# Mutating a helical minibinder against a DUF7894 domain

The site on this DUF7894 domain-containing protein from Pentapetalae posed a problem of mixed chemistry: aliphatic and aromatic side chains from its helices and strands lay alongside loops rich in polar and charged groups. A binder had to cover nonpolar surface without stripping water from polar groups that it could not partner.

Target sequence: MKTAEKVILLFEDSDGFAASISDGLQPNPTSSLQTLKECVDLSLEQYGIKEKISVNITHFVDSNGVYQVSILLVQKCEPPVLACAVNEAIASVDGESPSSMPTLIIPFLLPESKLKLDDKILLKNVNAALHGIHTGPDTDTIKALVNRTQKLPSSLQINHEALACSFQLARVMNLPTFLLVGPSDKSKSHKSYEEDLKLAELVGFSNAKQEVNSCAH

Starting minibinder, 68 residues: IKAFLKRRMLKRFSKFLASSSSEEENEEALEEIVEKFFSDDDDDDDDDREEVLNILRLFLILWEILNN

Here is the predicted structure of the unmutated complex.
């Protein structure tokens, strides 16, 4: 697989967010970038998994034939297969040469509960709701991303498997990587408070009422 | 239905970005799209405008990576 200077790695989600991002990213009409598409399969046989994971790839190539940006959309899969797919996707980005390593950008949309160290750490500034985690060497792209995001503390507890696996592997491989994190928790004002209060009352400390009708979430 | 709404918003924003020439216009359009999209629909789709705003902000950053 050809390695672009910048790689946007997307993991397909049940909400269609990753696919919508991939479909929506298009060059400006004034751009000289050409679009090349391919589909590859990632083998998971080294993990004892017979399934292959499909990756849809969109390359944006300049007039000199240089691959400027590649978007990888990894097929949806569930734990424990998910961690294996993350490993293979990131390993496939590790370039042909150490001197031509791509800058890896991995966007995640997560509930804030997946990233809590405590409730106060980074939510004070509402107009900068996006957060970032940098690992590996610095690049001009990463510097720009740092300027657009709030830095997450390095001691953060990460309860999201794909994010945690991506960070750990990119750090070990010393890939220039930026994890772009946005909150997606819709329930913190509406269903978090009212639903949790009602569920606590229903489940409560009364043994006679163990059944909870709403199992949404 | 939420996936359809997200896809529609991103297509609309992408179309605007293709014709825009200013980063400040992009940020203003982002908030305007969110307001139009949720205020015209009395459904409960606008109960989490912050998430949608963050999706559009994330998309804008990625779009700038592609086009800058």
């Amino acid at each position: 697989m050809k390695t672009a200077e910048k790689v946007i790695l997307l993991f397909e989600d049940s909400d269609g967010f990753a696919a919508s991002i991939s479909d929506g990213l298009q060059p400006n009409p004034t751009s000289s970038l050409q679009t090349l598409k391919e589909c590859v399969d990632l083998s998971l046989e080294q993990y004892g998994i017979k399934e292959k994971i499909s990756v849809n790839i969109t390359h944006f190539v300049d007039s000199n034939g240089v691959y400027q940006v590649s978007i990888l959309l990894v097929q949806k899969c569930e734990p424990p297969v998910l961690a294996c797919a993350v490993n293979e996707a990131i390993a496939s980005v590790d370039g042909e040469s150490p001197s031509s390593m791509p800058t890896l950008i991995i966007p995640f949309l997560l509930p804030e509960s997946k990233l809590k160290l405590d409730d106060k750490i980074l939510l004070k500034n509402v107009n900068a709701a996006l957060h970032g985690i940098h690992t590996g060497p610095d690049t001009d792209t990463i510097k720009a991303l740092v300027n657009r995001t709030q830095k997450l503390p390095s001691s953060l507890q990460i309860n999201h498997e794909a994010l945690a696996c991506s960070f750990q592997l990119a750090r070990v491989m010393n890939l220039p990587t930026f994890l772009l994190v946005g909150p997606s928790d819709k329930s913190k004002s509406h269903k978090s408070y009212e639903e949790d209060l009602k569920l606590a009352e229903l489940v409560g400390f009364s043994n006679a009422k163990q059944e909870v009708n709403s199992c949404a979430h | 239905i939420k996936a359809f709404l997200k896809r529609r918003m991103l297509k609309r924003f992408s179309k605007f970005l293709a014709s825009s020439s200013s980063e400040e216009e992009n940020e203003e359009a982002l908030e305007e799209i969110v307001e139009k999209f949720f205020s015209d629909d009395d459904d409960d789709d606008d109960d989490d405008r912050e998430e949608v705003l963050n999706i559009l902000r994330l998309f804008l950053i990625l779009w700038e990576i592609l086009n800058n």

All structures and outcomes here were predicted computationally, and no binding was measured.

Binder helix 3 supplied most of the starting interface. Its I55, L58, F59, I61, L62, I65 and L66 lay against target residues including I8, F17, I21, L25, F60, I105, P107 and L180. Binder helix 1 added contacts through L10, S14 and A18. In each round, a script mutated the parent sequence, meaning the best design so far, and the variant replaced it only by coming out ahead.

## Round 1: E to L at position 27, R to K at 57, E to A at 64

These mutations left computed binding about the same. Binder position 27, in helix 2, had no stable target contact in either form, and K57 rested on target L130 as R57 had. Alanine at binder position 64 removed a salt bridge to target R148, and the pose shifted. The salt bridge therefore appeared dispensable, at least in this combination.

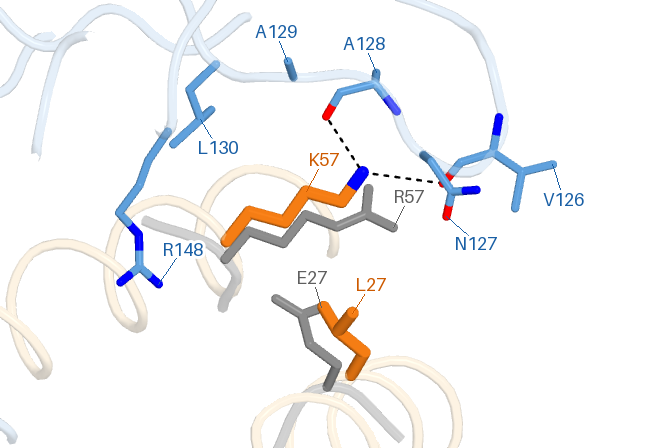
R to K at position 57 and E to L at 27, with old side chains gray, new ones orange, and target residues, including L130 and R148, blue. In every panel, a dashed line is a polar contact in that particular model; the description keeps to bonds found in a majority of the models.

## Round 2: L to I at position 66

Exchanging leucine for its isomer was neutral in the prediction. Binder I66, near the end of helix 3, kept target L25, F60 and V69 and traded Q26 and P27 for I8. This hydrophobic patch seemed to accept either branching pattern.

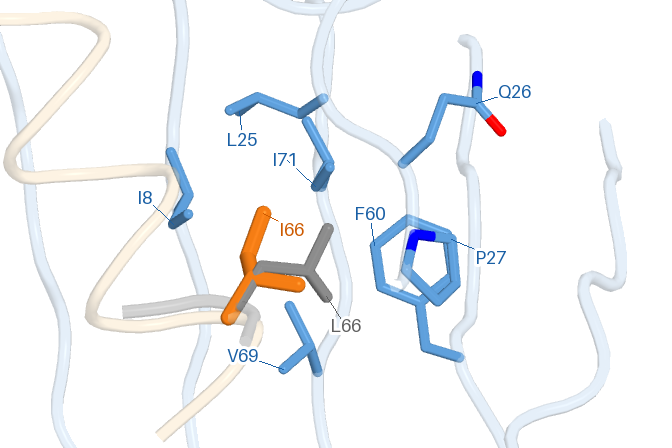
L to I at position 66, with target I8, L25, F60 and V69.

## Round 3: S to H at position 14, L to I at 30, R to L at 57, W to Y at 63

The variant came out level with the parent sequence. The hydrogen bond from binder position 14 moved from the backbone of target G24 to that of Q26, and binder Y63 hydrogen-bonded to target N28, where tryptophan had packed. Binder L57 kept target L130, while position 30 stayed out of contact. The pose shifted, and binder D48 and E51 came near the likewise acidic target D185, possibly offsetting any gain.

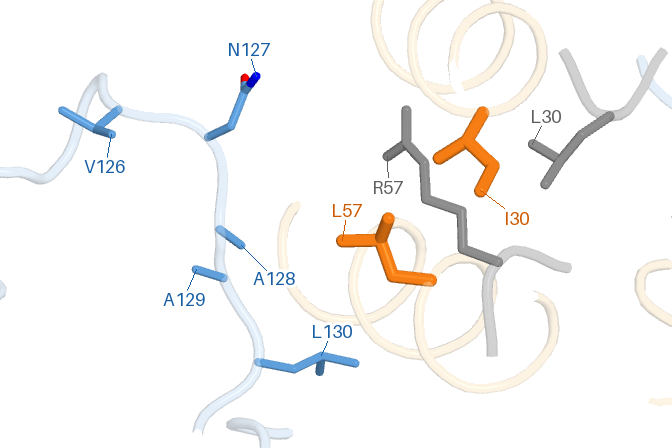
R to L at position 57 and L to I at 30, with target V126 through L130.

## Round 4: L to Y at position 62

Tyrosine here was computed to be unfavorable. Binder L62, in helix 3, had sat against target I8, L25 and P107. The ring additionally reached target I21 and L180, but binder L10, N54 and I55 lost contacts. Placing a hydroxyl among nonpolar side chains may have cost more than the wider coverage returned.

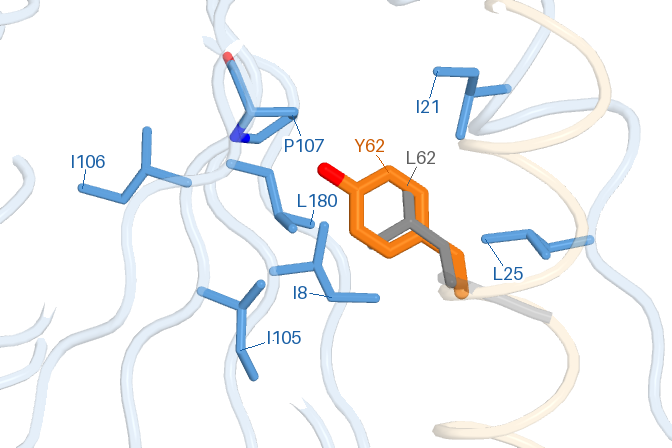
L to Y at position 62, with target I8, I21, L25, P107 and L180.

## Round 5: L to Y at position 58

Computed binding went down with this helix 3 mutation. Binder Y58 retained the leucine's contacts with target F17, P107, L130 and L180, reached L109, and hydrogen-bonded to the backbones of F108 and G182. However, binder N54, I61 and N67 lost interactions, suggesting that the bulky ring disturbed the seating of the helix.

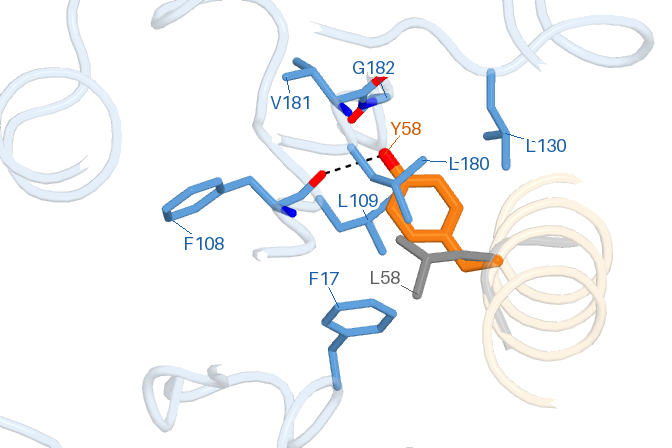
L to Y at position 58, with target F17, F108, L130, L180 and G182.

## Round 6: K to N at position 2, E to D at 50, E to Y at 51

This set made no appreciable difference to predicted binding. Binder position 2 stayed off the target, and D50 only grazed target N127. Binder Y51 kept target S184 but exchanged L109 and K186 for P183 and D185, while binder I55 and I61 lost some packing. Contact was apparently redistributed without net benefit.

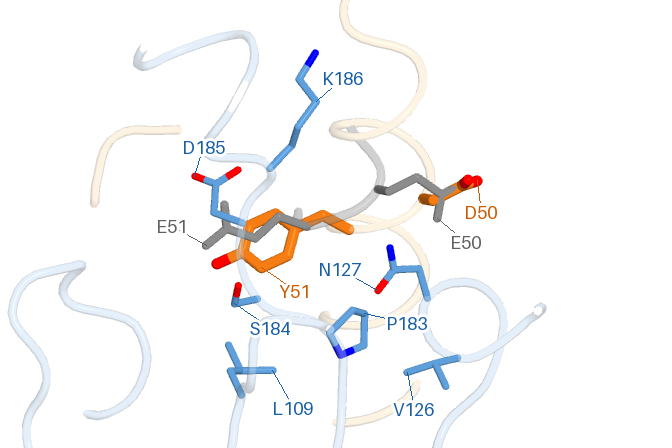
E to Y at position 51 and E to D at 50, with target N127 and P183 through K186.

## Round 7: D to E at position 48, R to P at 57, L to M at 66

The prediction again showed little change. Binder M66 kept most of the leucine's partners, including target L25, F60 and V69, as suited a flexible nonpolar chain. Binder position 48 lost a marginal contact with target K186. Although proline usually strains a helix, binder P57 still lay against target L130.

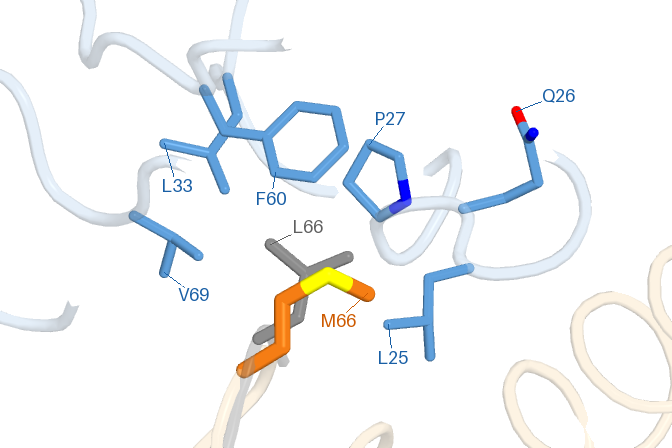
L to M at position 66, with target L25, Q26, F60 and V69.

## Round 8: L to M at position 17, I to Y at 65, L to D at 66

This variant came out far behind in the prediction. It could not be placed reliably on the target, so its contacts were unknown. In the parent sequence, binder L17 had only brushed target N28, whereas I65 had covered target I105 and L145, and L66 the patch around target F60. Burying a carboxylate in that patch was a plausible cause, although the larger residue at 65 or the change at 17 could have contributed.

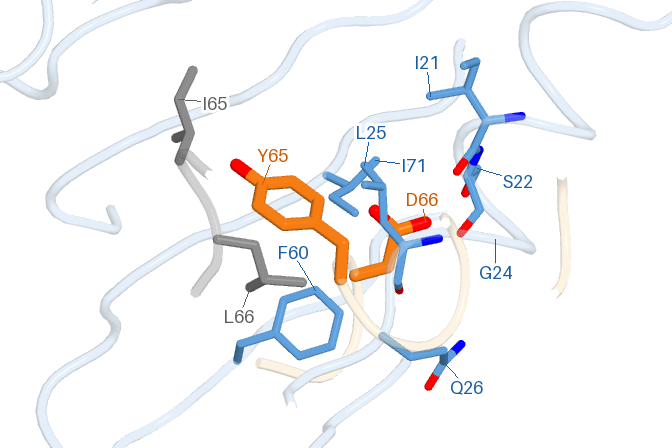
L to D at position 66 and I to Y at 65, laid onto the parent's pose, with target L25, F60 and I71.

## Round 9: D to Y at position 48

This mutation was expected neither to help nor to hurt. Binder D48 had skimmed target K186, and Y48 found no lasting partner. The pose moved so that binder helix 1 gained contacts with target D15 and F17, while binder I55 and I58's predecessor-free leucine, L58, left F17, changes that may have cancelled out.

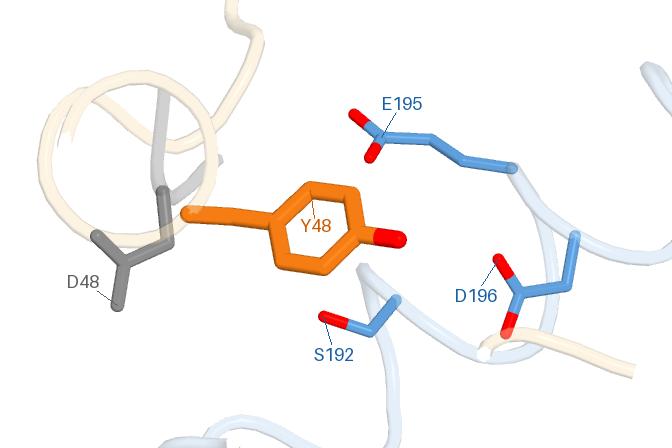
D to Y at position 48, with the old binder laid onto the new pose and target S192, E195 and D196 drawn.

## Round 10: S to R at position 14, L to I at 58, E to N at 64

Computed binding went up, and this variant became the parent sequence. Binder R14 preserved the hydrogen bond to the backbone of target G24, and its longer chain also lay against Q26. Binder I58 kept target F17, L130 and L180 but not P107, and N64 gave up the salt bridge to target R148. Elsewhere, binder E51 gained a hydrogen bond to the backbone of target D185, although both it and binder D48 now approached that residue's negative charge. No single mutation could be credited.

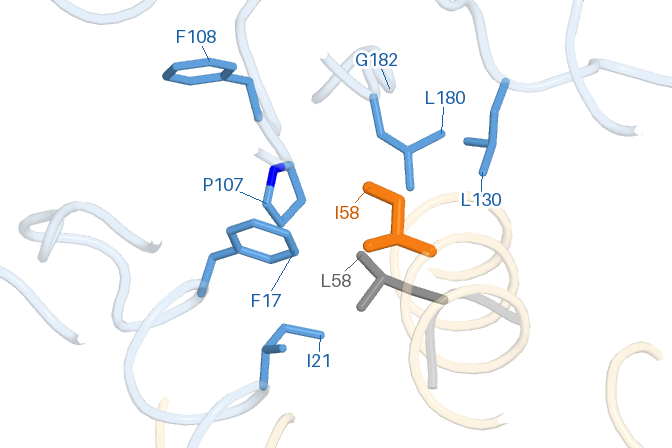
L to I at position 58, with target F17, P107, L130 and L180.

## Round 11: R to N at position 8, R to K at 12, A to L at 18, L to R at 62

Together these mutations were computed to be strongly unfavorable, and no dependable model of the complex emerged. Binder positions 8, 12 and 18, in helix 1, had made little or no target contact, whereas L62 had nestled against target I8, L25 and P107. A charge in those nonpolar surroundings was the likeliest cause, though it was not tested alone.

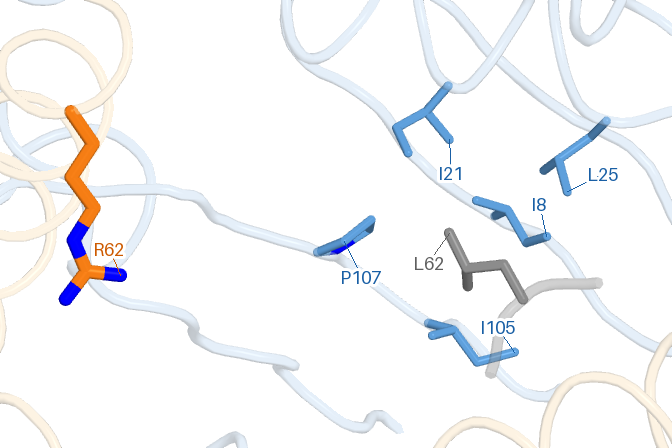
L to R at position 62, laid onto the parent's pose, with target I8, L25 and P107.

## Round 12: K to V at position 6

This single mutation came out ahead in the prediction and was carried forward. Binder K6, in helix 1, had hydrogen-bonded to the backbone of target D15; V6 instead pressed against target F17. A compact nonpolar group probably suited that aromatic ring better. The pose also shifted, with binder I55 reaching target I21, binder I58 leaving target F17, and binder E51 forming a salt bridge with target K186.

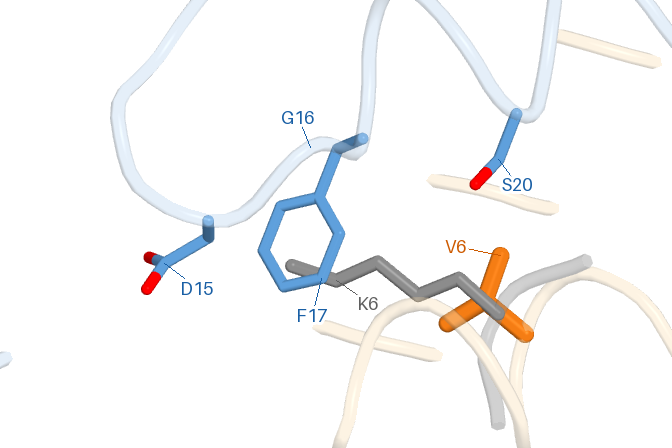
K to V at position 6, with target D15, G16, F17 and S20.

## Round 13: A to I at position 18, E to L at 27, D to R at 47, E to Q at 51

The combination was computed to be favorable and became the parent sequence. Binder D47 and E51 had sat near like charges on target D185 and D15, respectively. Binder R47 now lay against target D185 and K188, and neutral Q51 stayed on target F17 and S184, though without the former hydrogen bond and salt bridge. Binder I18 settled onto target P29, E50 gained a hydrogen bond to target N125, and L27 remained out of contact. Relief of charge repulsion was a reasonable explanation, but could not be separated from the added packing.

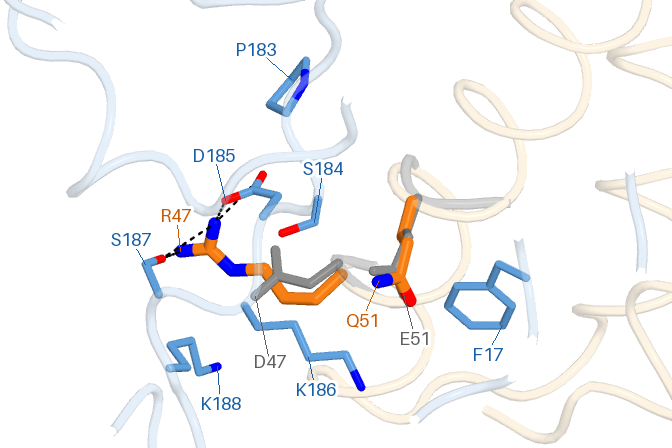
E to Q at position 51 and D to R at 47, with target F17, S184, D185 and K188.

## Round 14: F to L at position 13

Computed binding held steady. Neither side chain at this helix 1 position engaged the target. The hydrogen bond between binder E50 and target N125 disappeared, suggesting that it contributed little.

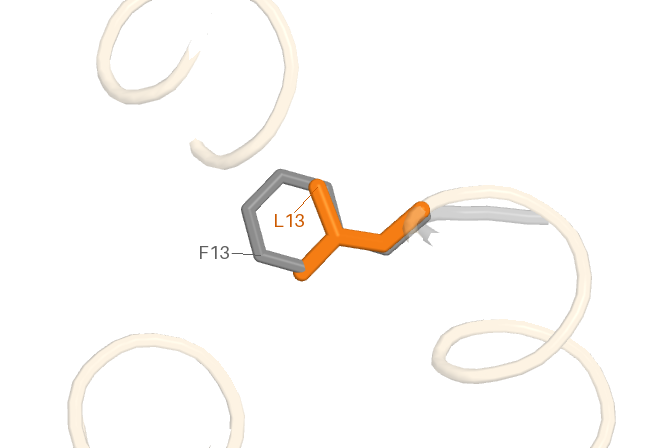
F to L at position 13, with no target residue near enough to be drawn.

## Round 15: R to N at position 14, R to D at 47, R to L at 57, W to Y at 63

These mutations were expected to hurt binding. Binder D47 lost the arginine's contacts with target D185 and K188, and L57 kept target L130 but could not hydrogen-bond to the backbone of A128, as R57 by then did. Binder N14 retained the bond to target G24, and Y63 formed one to target N28. Because the mutations at 57 and 63 had been tolerated in round 3, suspicion fell on position 47, although the parent sequence had since changed.

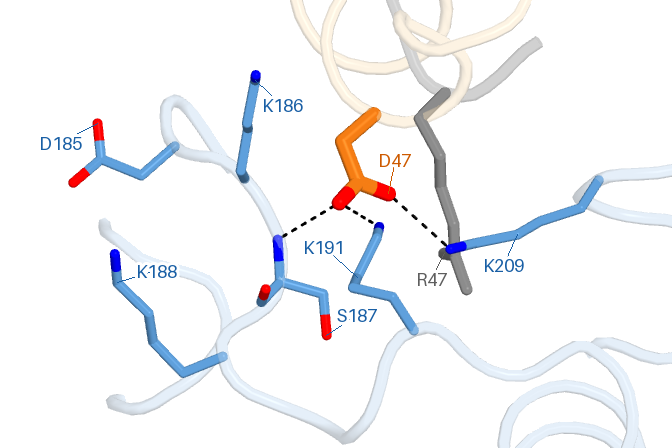
R to D at position 47, with target D185, K186 and K188.

## Round 16: R to Y at position 47, E to M at 50, R to N at 57, F to W at 59

The variant fell behind in the prediction. Binder Y47 left target D185 and K188 and merely grazed E112 and K186, while binder positions 50 and 57 lost hydrogen bonds to target N125 and A128. Binder W59 kept target I21, G24 and L25 and added a bond to the G24 backbone, but binder L10 lifted off target S20 and I21. Lost loop contacts, crowding by the larger ring, or both could have been responsible.

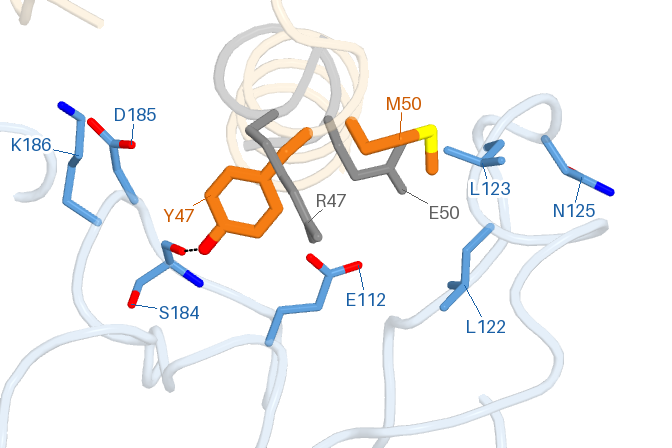
E to M at position 50 and R to Y at 47, with target E112, N125, D185 and K186.

## Round 17: L to F at position 62

Phenylalanine came out even with leucine in the prediction and was not retained. Binder F62 extended beyond target I8 and L25 to L10, I21, P107 and L180, while binder I58 and I65 lost target L180 and L145, respectively. Comparison with round 4 pointed to tyrosine's hydroxyl as more troublesome than its ring, although the parent sequences differed.

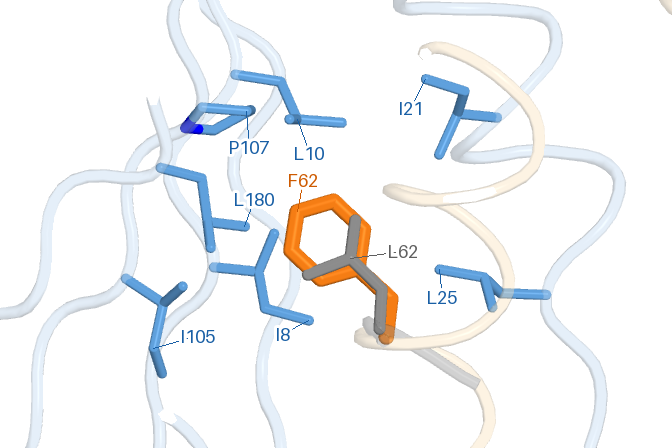
L to F at position 62, with target I8, L10, I21, L25, P107 and L180.

## The final design and what the target favored

The best design was the round 13 variant, which also carried the mutations of rounds 10 and 12. It came out far ahead of the start in the prediction, with a confidently modelled interface.

Final sequence: IKAFLVRRMLKRFRKFLISSSSEEENLEALEEIVEKFFSDDDDDDDRDREQVLNILRIFLILWNILNN

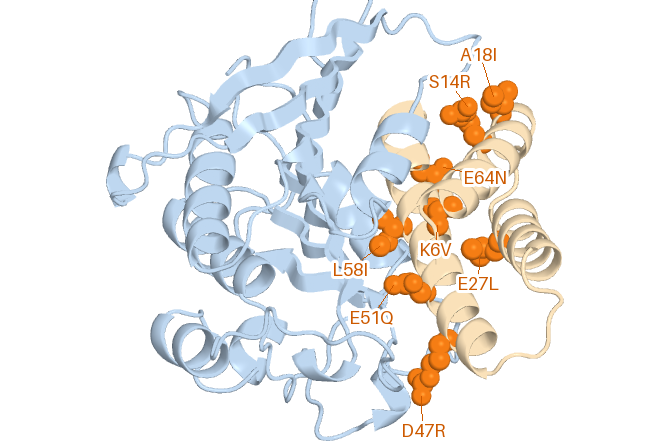
The final complex, with the target pale blue, the binder pale orange, and side chains that differ from the start as orange spheres.

The predictions favored a nonpolar face on binder helix 3, formed by I55, I58, F59, I61, L62, I65 and L66. Position 58 suited leucine or isoleucine, position 62 leucine or phenylalanine, and position 66 leucine, isoleucine or methionine. On helix 1, valine at position 6, against target F17, gave the only gain traced to a single mutation. Nonpolar L10 and I18 and a hydrogen-bond donor at 14 extended that helix's contact.

At the rim, the favored binder had arginine at 47 beside target D185, neutral glutamine at 51, and N54, R57 and N67 hydrogen-bonded to the target backbone. The predictions argued against tyrosine at binder positions 58 and 62 and, from combined mutations only, against charges at 62 or 66 and acidic side chains near target D15 and D185. They gave no advantage to larger rings that gained local contacts while packing was lost elsewhere.